# Mutating a nanobody against bacterial acylphosphatase

An arginine on a helix, with a glycine-rich loop on one side and a tyrosine on the other, marks this site on bacterial acylphosphatase. The binder is a 123-residue nanobody. None of these designs has been made or tested, so all structures and binding effects are predictions.

Target sequence: MSPDKVAAHIIISGVVQGVGFRYFVYRKAGEYNLKGYVRNLYNEDVEIEVEGDKGMILDFIKDLKIGPRSAHVTGVNIEWKEFENSYPDFQIKF

Starting binder: EVQLVESGGGLVQPGGSLRLSCAASGFNGIILEMSWVRQAPGKGLEWVATIIVINGKTDYVDSVKGRFTISRDNAKKSLYLQMNSLRAEDTAVYYCMALVKFPGPRIITVDYRGQGTLVTVSS

Backbone model:
């Protein structure tokens, strides 16, 4: 068993809704072969759950800090969790 | 009261075209994004296309690029999906989605989903 599989619960703050952020996240998760979900929160933040290879999640987080062109990310909160193989794919939740 | 009503679904042969419409009404907030999502039989929701209201920028899932075009009429608050070169795998219930921002002492945003319109692509 690979010890480098992990999960993360991530909250993105800033100008991150109404700028295509969820679709940016969806494409990036696919590029890094990550599973989980992304959704908007009522408080204008974006919530992400992700699981997979830790190195890939770290690269994914680097891209999240940048965001799509119209976004302005001001905060990234990460709660690391054990990998539980909870997601069969990566989905946008509406 | 916010309402999204889809129309334009139906039965079409492979290679055919359909145009889906979504009428949006009852908003007392600001529409930020509008999207089409779909649900094939026995599957979860799949994002299809989005239009960002403020700048008109569009994006699509790779499987529909070049075949589908999302557009919006701001005056009528209507969303459209032109679907060309339809394939069997496009068979699904298509939902209109709107991301709406409500100003106030605390700003909130809410995603709304319509009832859906069925598209069947079959020979």
């Amino acid at each position: 068993m690979s010890p480098d599989k992990v999960a993360a619960h991530i909250i993105i703050s800033g100008v991150v809704q109404g700028v295509g952020f969820r679709y940016f996240v969806y494409r990036k998760a696919g590029e890094y072969n990550l599973k989980g979900y992304v959704r908007n929160l009522y408080n204008e933040d974006v919530e992400i759950e992700v699981e997979g290879d830790k190195g890939m999640i770290l690269d994914f987080i680097k891209d999240l800090k940048i965001g799509p062109r119209s976004a302005h990310v001001t905060g990234v909160n990460i709660e690391w969790k054990e990998f539980e193989n909870s997601y069969p794919d990566f989905q946008i939740k509406f | 009261e916010v309402q999204l009503v889809e129309s334009g679904g139906g039965l079409v042969q492979p290679g055919g075209s359909l145009r889906l419409s979504c009428a949006a009404s009852g908003f007392n907030g600001i529409i930020l994004e509008m999207s089409w999502v779909r649900q094939a039989p026995g599957k979860g929701l799949e994002w299809v296309a989005t239009i960002i209201v403020i700048n008109g920028k569009t994006d699509y899932v790779d499987s529909v690029k070049g075949r589908f075009t999302i557009s919006r009429d701001n005056a009528k608050k209507s969303l459209y999906l032109q679907m060309n070169s339809l394939r069997a795998e496009d068979t699904a219930v298509y939902y209109c989605m709107a991301l709406v921002k409500f100003p106030g002492p605390r700003i909130i945003t809410v995603d709304y989903r319509g009832q859906g319109t069925l598209v069947t692509v079959s020979s």

Numbering runs sequentially along each chain rather than by an antibody scheme. All mutations are in the binder, and each design is compared with the baseline, the best design so far.

## L99F and I107R

How do L99F and I107R, both in CDR3, affect recognition of the target? Predicted recognition looks essentially the same, and the baseline stays. Leu99 only grazes target Gln17, Gly18, Arg22 and Asn40, whereas Phe99 rests against all but Arg22. Ile107 leans on target Glu44, which Arg107 hardly reaches despite its opposite charge. A gain and a loss may cancel, or both may matter little.

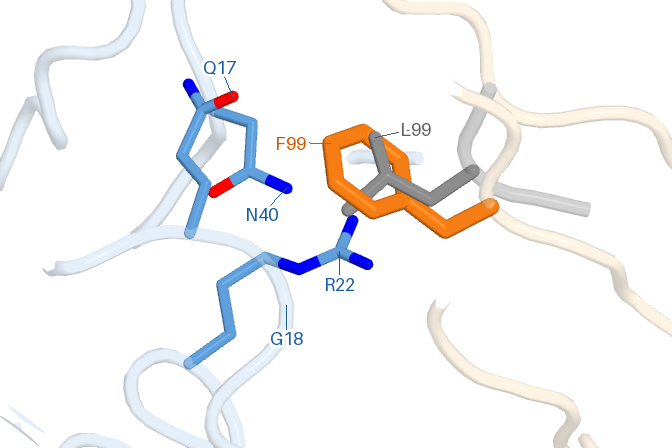
L99F is shown with the old side chain in gray, the new one in orange, and target Gln17, Gly18, Arg22 and Asn40 in blue. Throughout, dashed lines are the polar contacts of just the one model drawn; the discussion ignores those that don't recur across predictions.

## K101S

How would you describe the impact of K101S on binding? Negligible, the prediction suggests, so Lys101 stays. This CDR3 lysine forms a salt bridge with target Glu44, while the short serine finds no lasting partner. The bridge seems to contribute little.

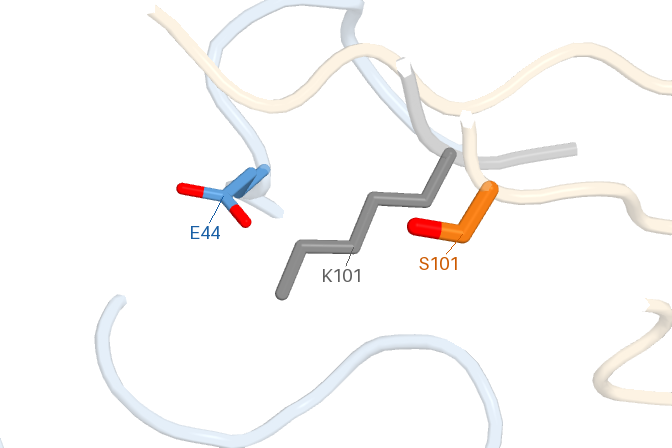
K101S is shown with target Glu44.

## E33N

If E33N goes into CDR1, is the complex more or less stable? Far less stable, by prediction, and Glu33 is kept. The glutamate forms a salt bridge with target Arg22 and hydrogen bonds to Tyr23 and the backbone of Gly18, Val19 and Gly20. With asparagine, the binder cannot be placed reliably. A shorter, neutral side chain probably cannot satisfy a site so suited to an anion.

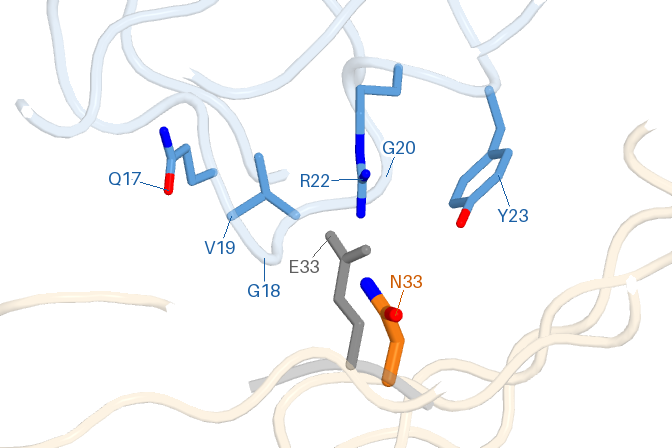
E33N is shown with target Gln17 through Gly20, Arg22 and Tyr23.

## T50L

Might the T50L design bind more poorly? No; it is expected to bind better, and it becomes the baseline. Both side chains at this CDR2 position lie against target Tyr23, but the longer leucine may fit the ring better. Elsewhere, binder Ile52 gains contact with target Gly20, and binder Asp62 forms a salt bridge with target Arg27.

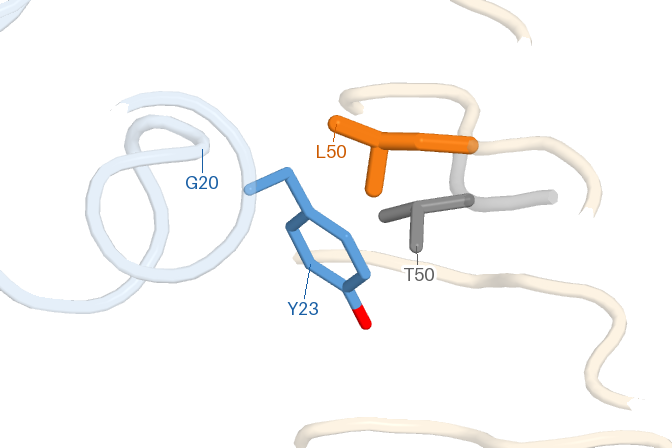
T50L is shown with target Gly20 and Tyr23.

## D111V

What does D111V in CDR3 do to recognition? Predicted recognition suffers greatly, and the mutation is dropped. Asp111 pairs with the charge of target Arg22 and touches Phe94, while valine holds neither. Binder Ser35 also loses its hold on target Tyr23. The missing salt bridge is a likely cause.

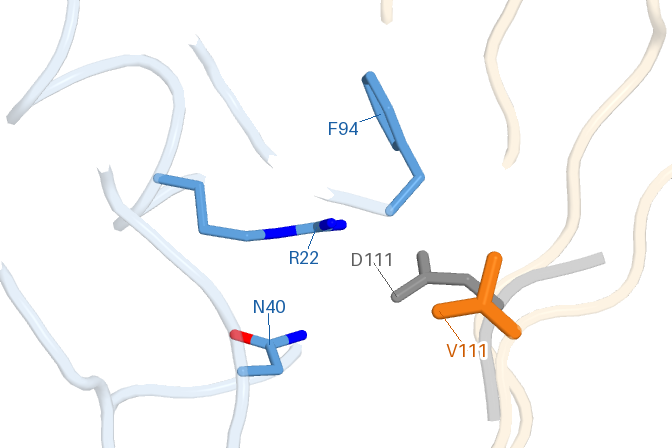
D111V is shown with target Arg22, Asn40 and Phe94.

## S35I

What impact does S35I in CDR1 have on binding? Most likely a negligible one, as modelled, so the baseline is unchanged. Isoleucine gives up serine's hydrogen bond to target Tyr23 but still touches that ring and also reaches Phe94. Binder Asp111 meanwhile loses contact with Phe94. The trade appears even.

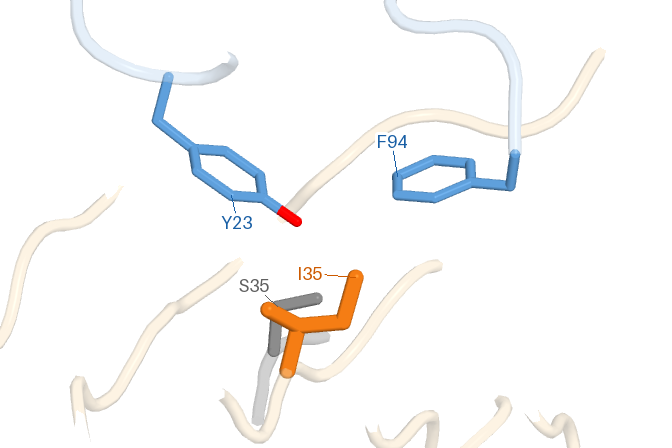
S35I is shown with target Tyr23 and Phe94.

## S35I and K57E

With S35I and K57E together, is the complex more or less stable? It is predicted to be more stable, and both mutations join the baseline. Ile35 again exchanges a hydrogen bond for nonpolar contact with target Tyr23 and Phe94. In CDR2, Lys57 has no lasting partner, whereas Glu57 forms a salt bridge with target Arg69. Since S35I alone changes little, the charge reversal probably supplies the gain, at least alongside Ile35.

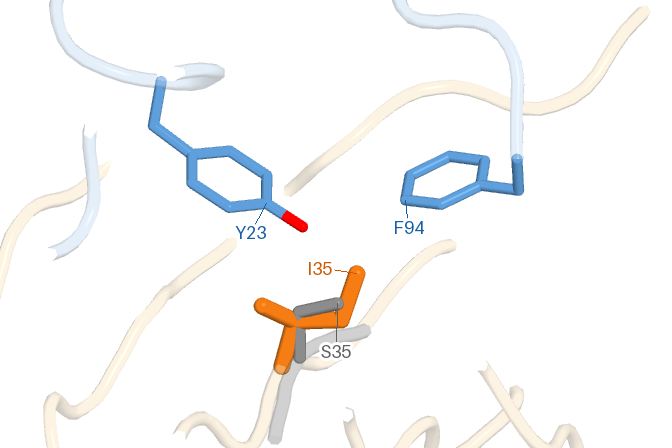
The S35I mutation of this pair is shown with target Tyr23 and Phe94.

## L99V and T109A

Might L99V with T109A weaken binding? Yes, poorer binding is expected, and neither is kept. Val99, like leucine, only brushes target Gly18, Arg22 and Asn40. Further along CDR3, Ala109 touches target Gln17 but lacks threonine's hydrogen bond to it. Binder Ile35 also loses contact with target Phe94. Either mutation could be responsible.

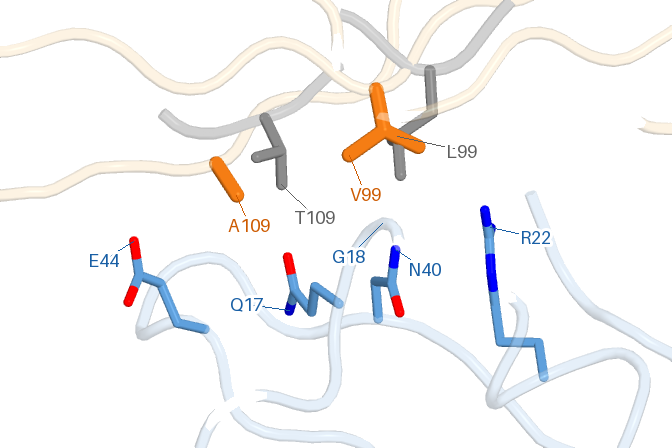
L99V and T109A are shown with target Gln17, Gly18, Arg22, Asn40 and Glu44.

## D111G

How well does the binder recognise the target with D111G? Recognition suffers in the prediction, so Asp111 stays. Glycine has no side chain to pair with target Arg22. Binder Thr109 shifts its hydrogen bonding from target Gln17 to Glu44, which apparently does not make up for the salt bridge.

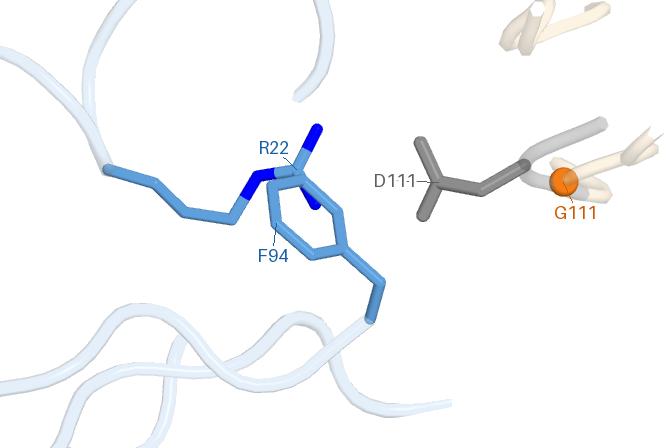
D111G is shown with target Arg22 and Phe94.

## L99I

How would you describe the effect of L99I on binding? Strongly negative, as computed, and Leu99 remains. Isoleucine keeps faint contact with target Arg22 and Asn40 but not Gly18, and binder Glu33 loses its hydrogen bond to the backbone of target Val19. These small changes hardly explain so large a drop. Branching next to the backbone may fit poorly here.

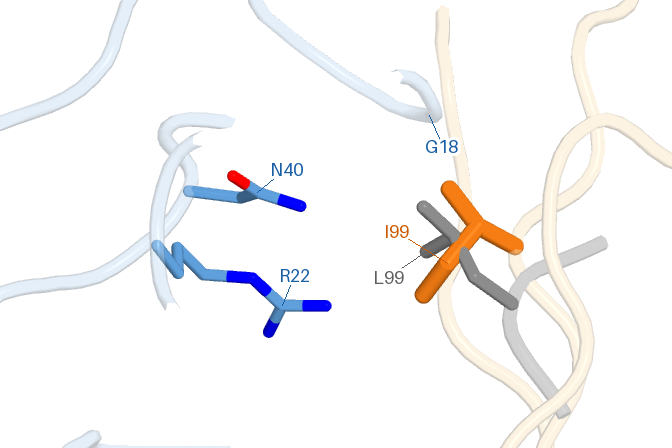
L99I is shown with target Gly18, Arg22 and Asn40.

## D111Y

If D111Y goes in, does the complex gain or lose stability? It is predicted to lose a great deal, so the baseline holds. Tyrosine hydrogen bonds to target Arg22 and lies against both it and Phe94, but offers no charge. Binder Glu33 gains a hydrogen bond to target Tyr23 while losing contacts with Gly18 through Gly20. Added bulk seems a poor substitute for the salt bridge.

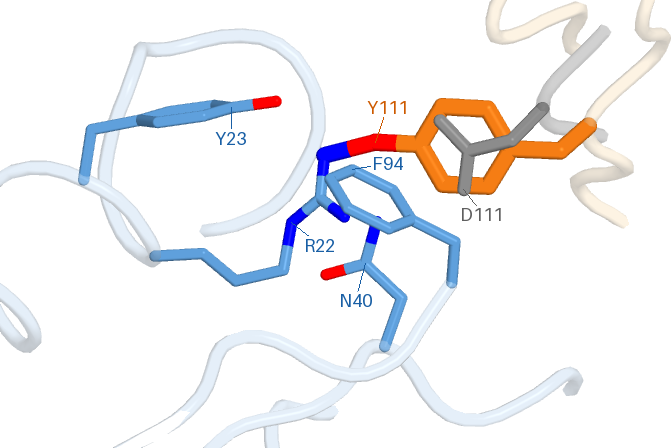
D111Y is shown with target Arg22, Tyr23, Asn40 and Phe94.

## L99W

Might the L99W design bind more poorly? Yes, much poorer binding is expected, and it is set aside. Tryptophan presses on target Asn40 in place of leucine's light contacts, and binder Asp111 loses its salt bridge with target Arg22. The large ring may disturb that pairing.

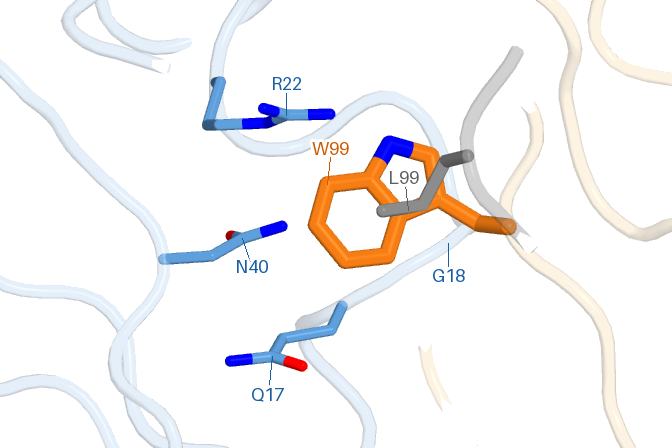
L99W is shown with target Gln17, Gly18, Arg22 and Asn40.

## D111N

What happens to recognition with D111N? It is predicted to suffer, and Asp111 is retained. Asparagine has nearly the shape of aspartate, yet it only skims target Arg22 and Phe94, with no salt bridge. This close comparison suggests that the charge itself matters.

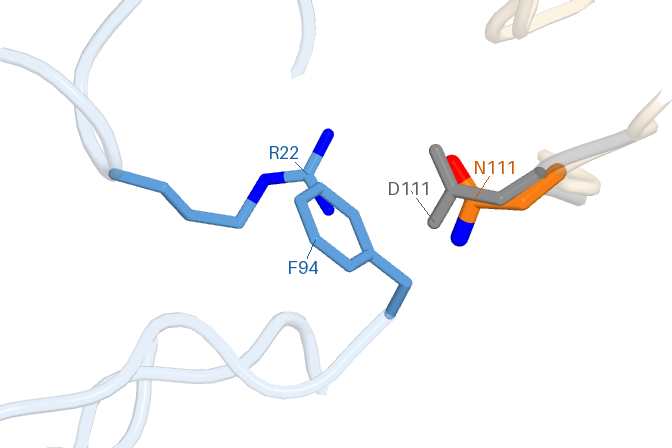
D111N is shown with target Arg22 and Phe94.

## I52Y and R106L

What is the impact of I52Y and R106L on binding? Strongly negative, the prediction indicates, so neither is carried forward. In CDR2, Tyr52 adds target Gly18 to isoleucine's contacts with Val19 and Gly20, while binder Glu33 loses contacts with that same loop. In CDR3, Leu106 loses arginine's faint touch on target Tyr42. New contacts, including a salt bridge from binder Lys101 to target Glu44, do not compensate. Tyrosine may crowd the loop, but the two mutations cannot be judged separately.

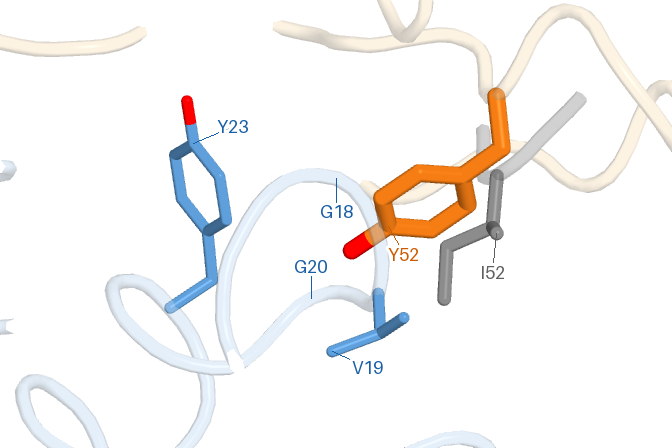
I52Y is shown with target Gly18, Val19, Gly20 and Tyr23.

## L50N

If L50N goes into the binder, is the complex more or less stable? More stable, as modelled, making this the baseline. Asn50 lies against target Tyr23 as leucine does. Both branch further from the backbone than threonine, so shape may count for more than hydrophobicity. Binder Trp47 gains contact with target Phe94, and binder Glu33 trades contacts with target Gly18 through Gly20 for packing and a hydrogen bond with Tyr23. Its bonds to that loop therefore seem dispensable in this design.

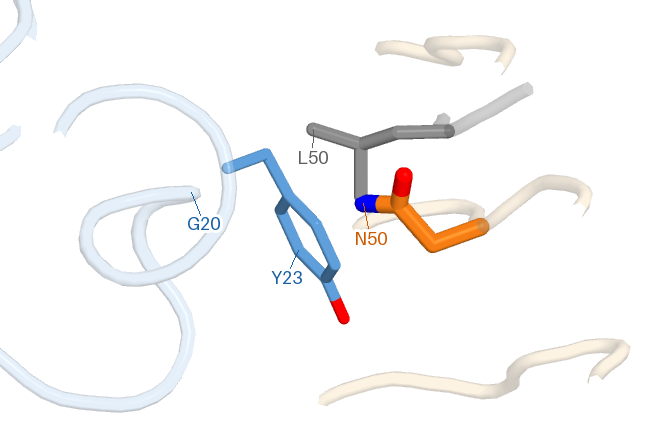
L50N is shown with target Gly20 and Tyr23.

## I35S

Might I35S, which restores the starting serine, weaken binding? Yes, poorer binding is expected, so Ile35 stays. Serine hydrogen bonds to target Tyr23 but gives up Phe94. Binder Trp47 also loses Phe94, although binder Leu45 reaches it, and binder Glu33 moves its hydrogen bond from target Tyr23 to Gly20. The value of Ile35 appears to depend on its surroundings, which now include Asn50 and Glu57.

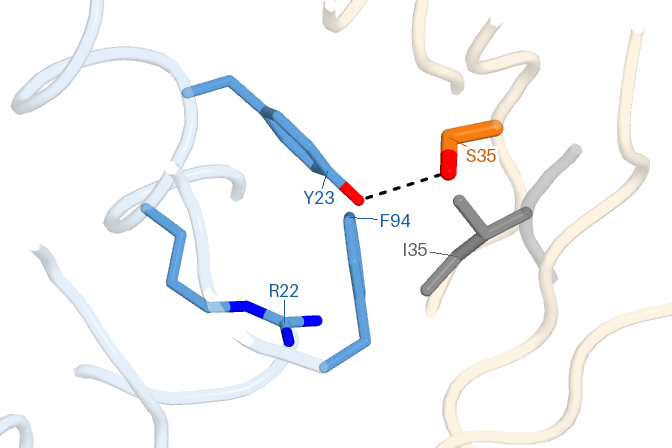
I35S is shown with target Arg22, Tyr23 and Phe94.

## S35I, T50N and K57E together

The best design carries S35I, T50N and K57E, and it is predicted to bind far better than the start.

Final binder: EVQLVESGGGLVQPGGSLRLSCAASGFNGIILEMIWVRQAPGKGLEWVANIIVINGETDYVDSVKGRFTISRDNAKKSLYLQMNSLRAEDTAVYYCMALVKFPGPRIITVDYRGQGTLVTVSS

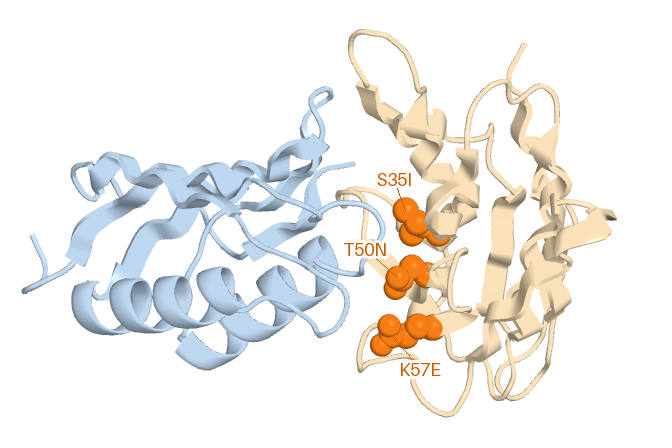
The whole final complex is shown with the target in pale blue, the binder in pale orange, and binder Ile35, Asn50 and Glu57 as orange spheres.

## What this target wants from a binder

The predictions favor negative charges at binder positions 33 and 111, where glutamate and aspartate both pair with target Arg22. They also favor close packing around the target's aromatic rings: binder Ile35, Val37, Trp47 and Met97 on Phe94, and Trp47 and Asn50 on Tyr23. Binder Leu32 and Ile52 cover the glycine-rich loop with medium-sized nonpolar side chains.

Acidic residues suit the other arginines too. Binder Asp59 and Asp62 pair with target Arg27, and glutamate is favored over lysine at position 57, although its bridge to target Arg69 is not among the final contacts. Binder Lys101 appears replaceable.

The predictions argue against removing either charge beside Arg22, and against the pairs I52Y with R106L and L99V with T109A. At binder position 99, they favor keeping leucine, tolerate phenylalanine alongside I107R, and strongly disfavor isoleucine and tryptophan.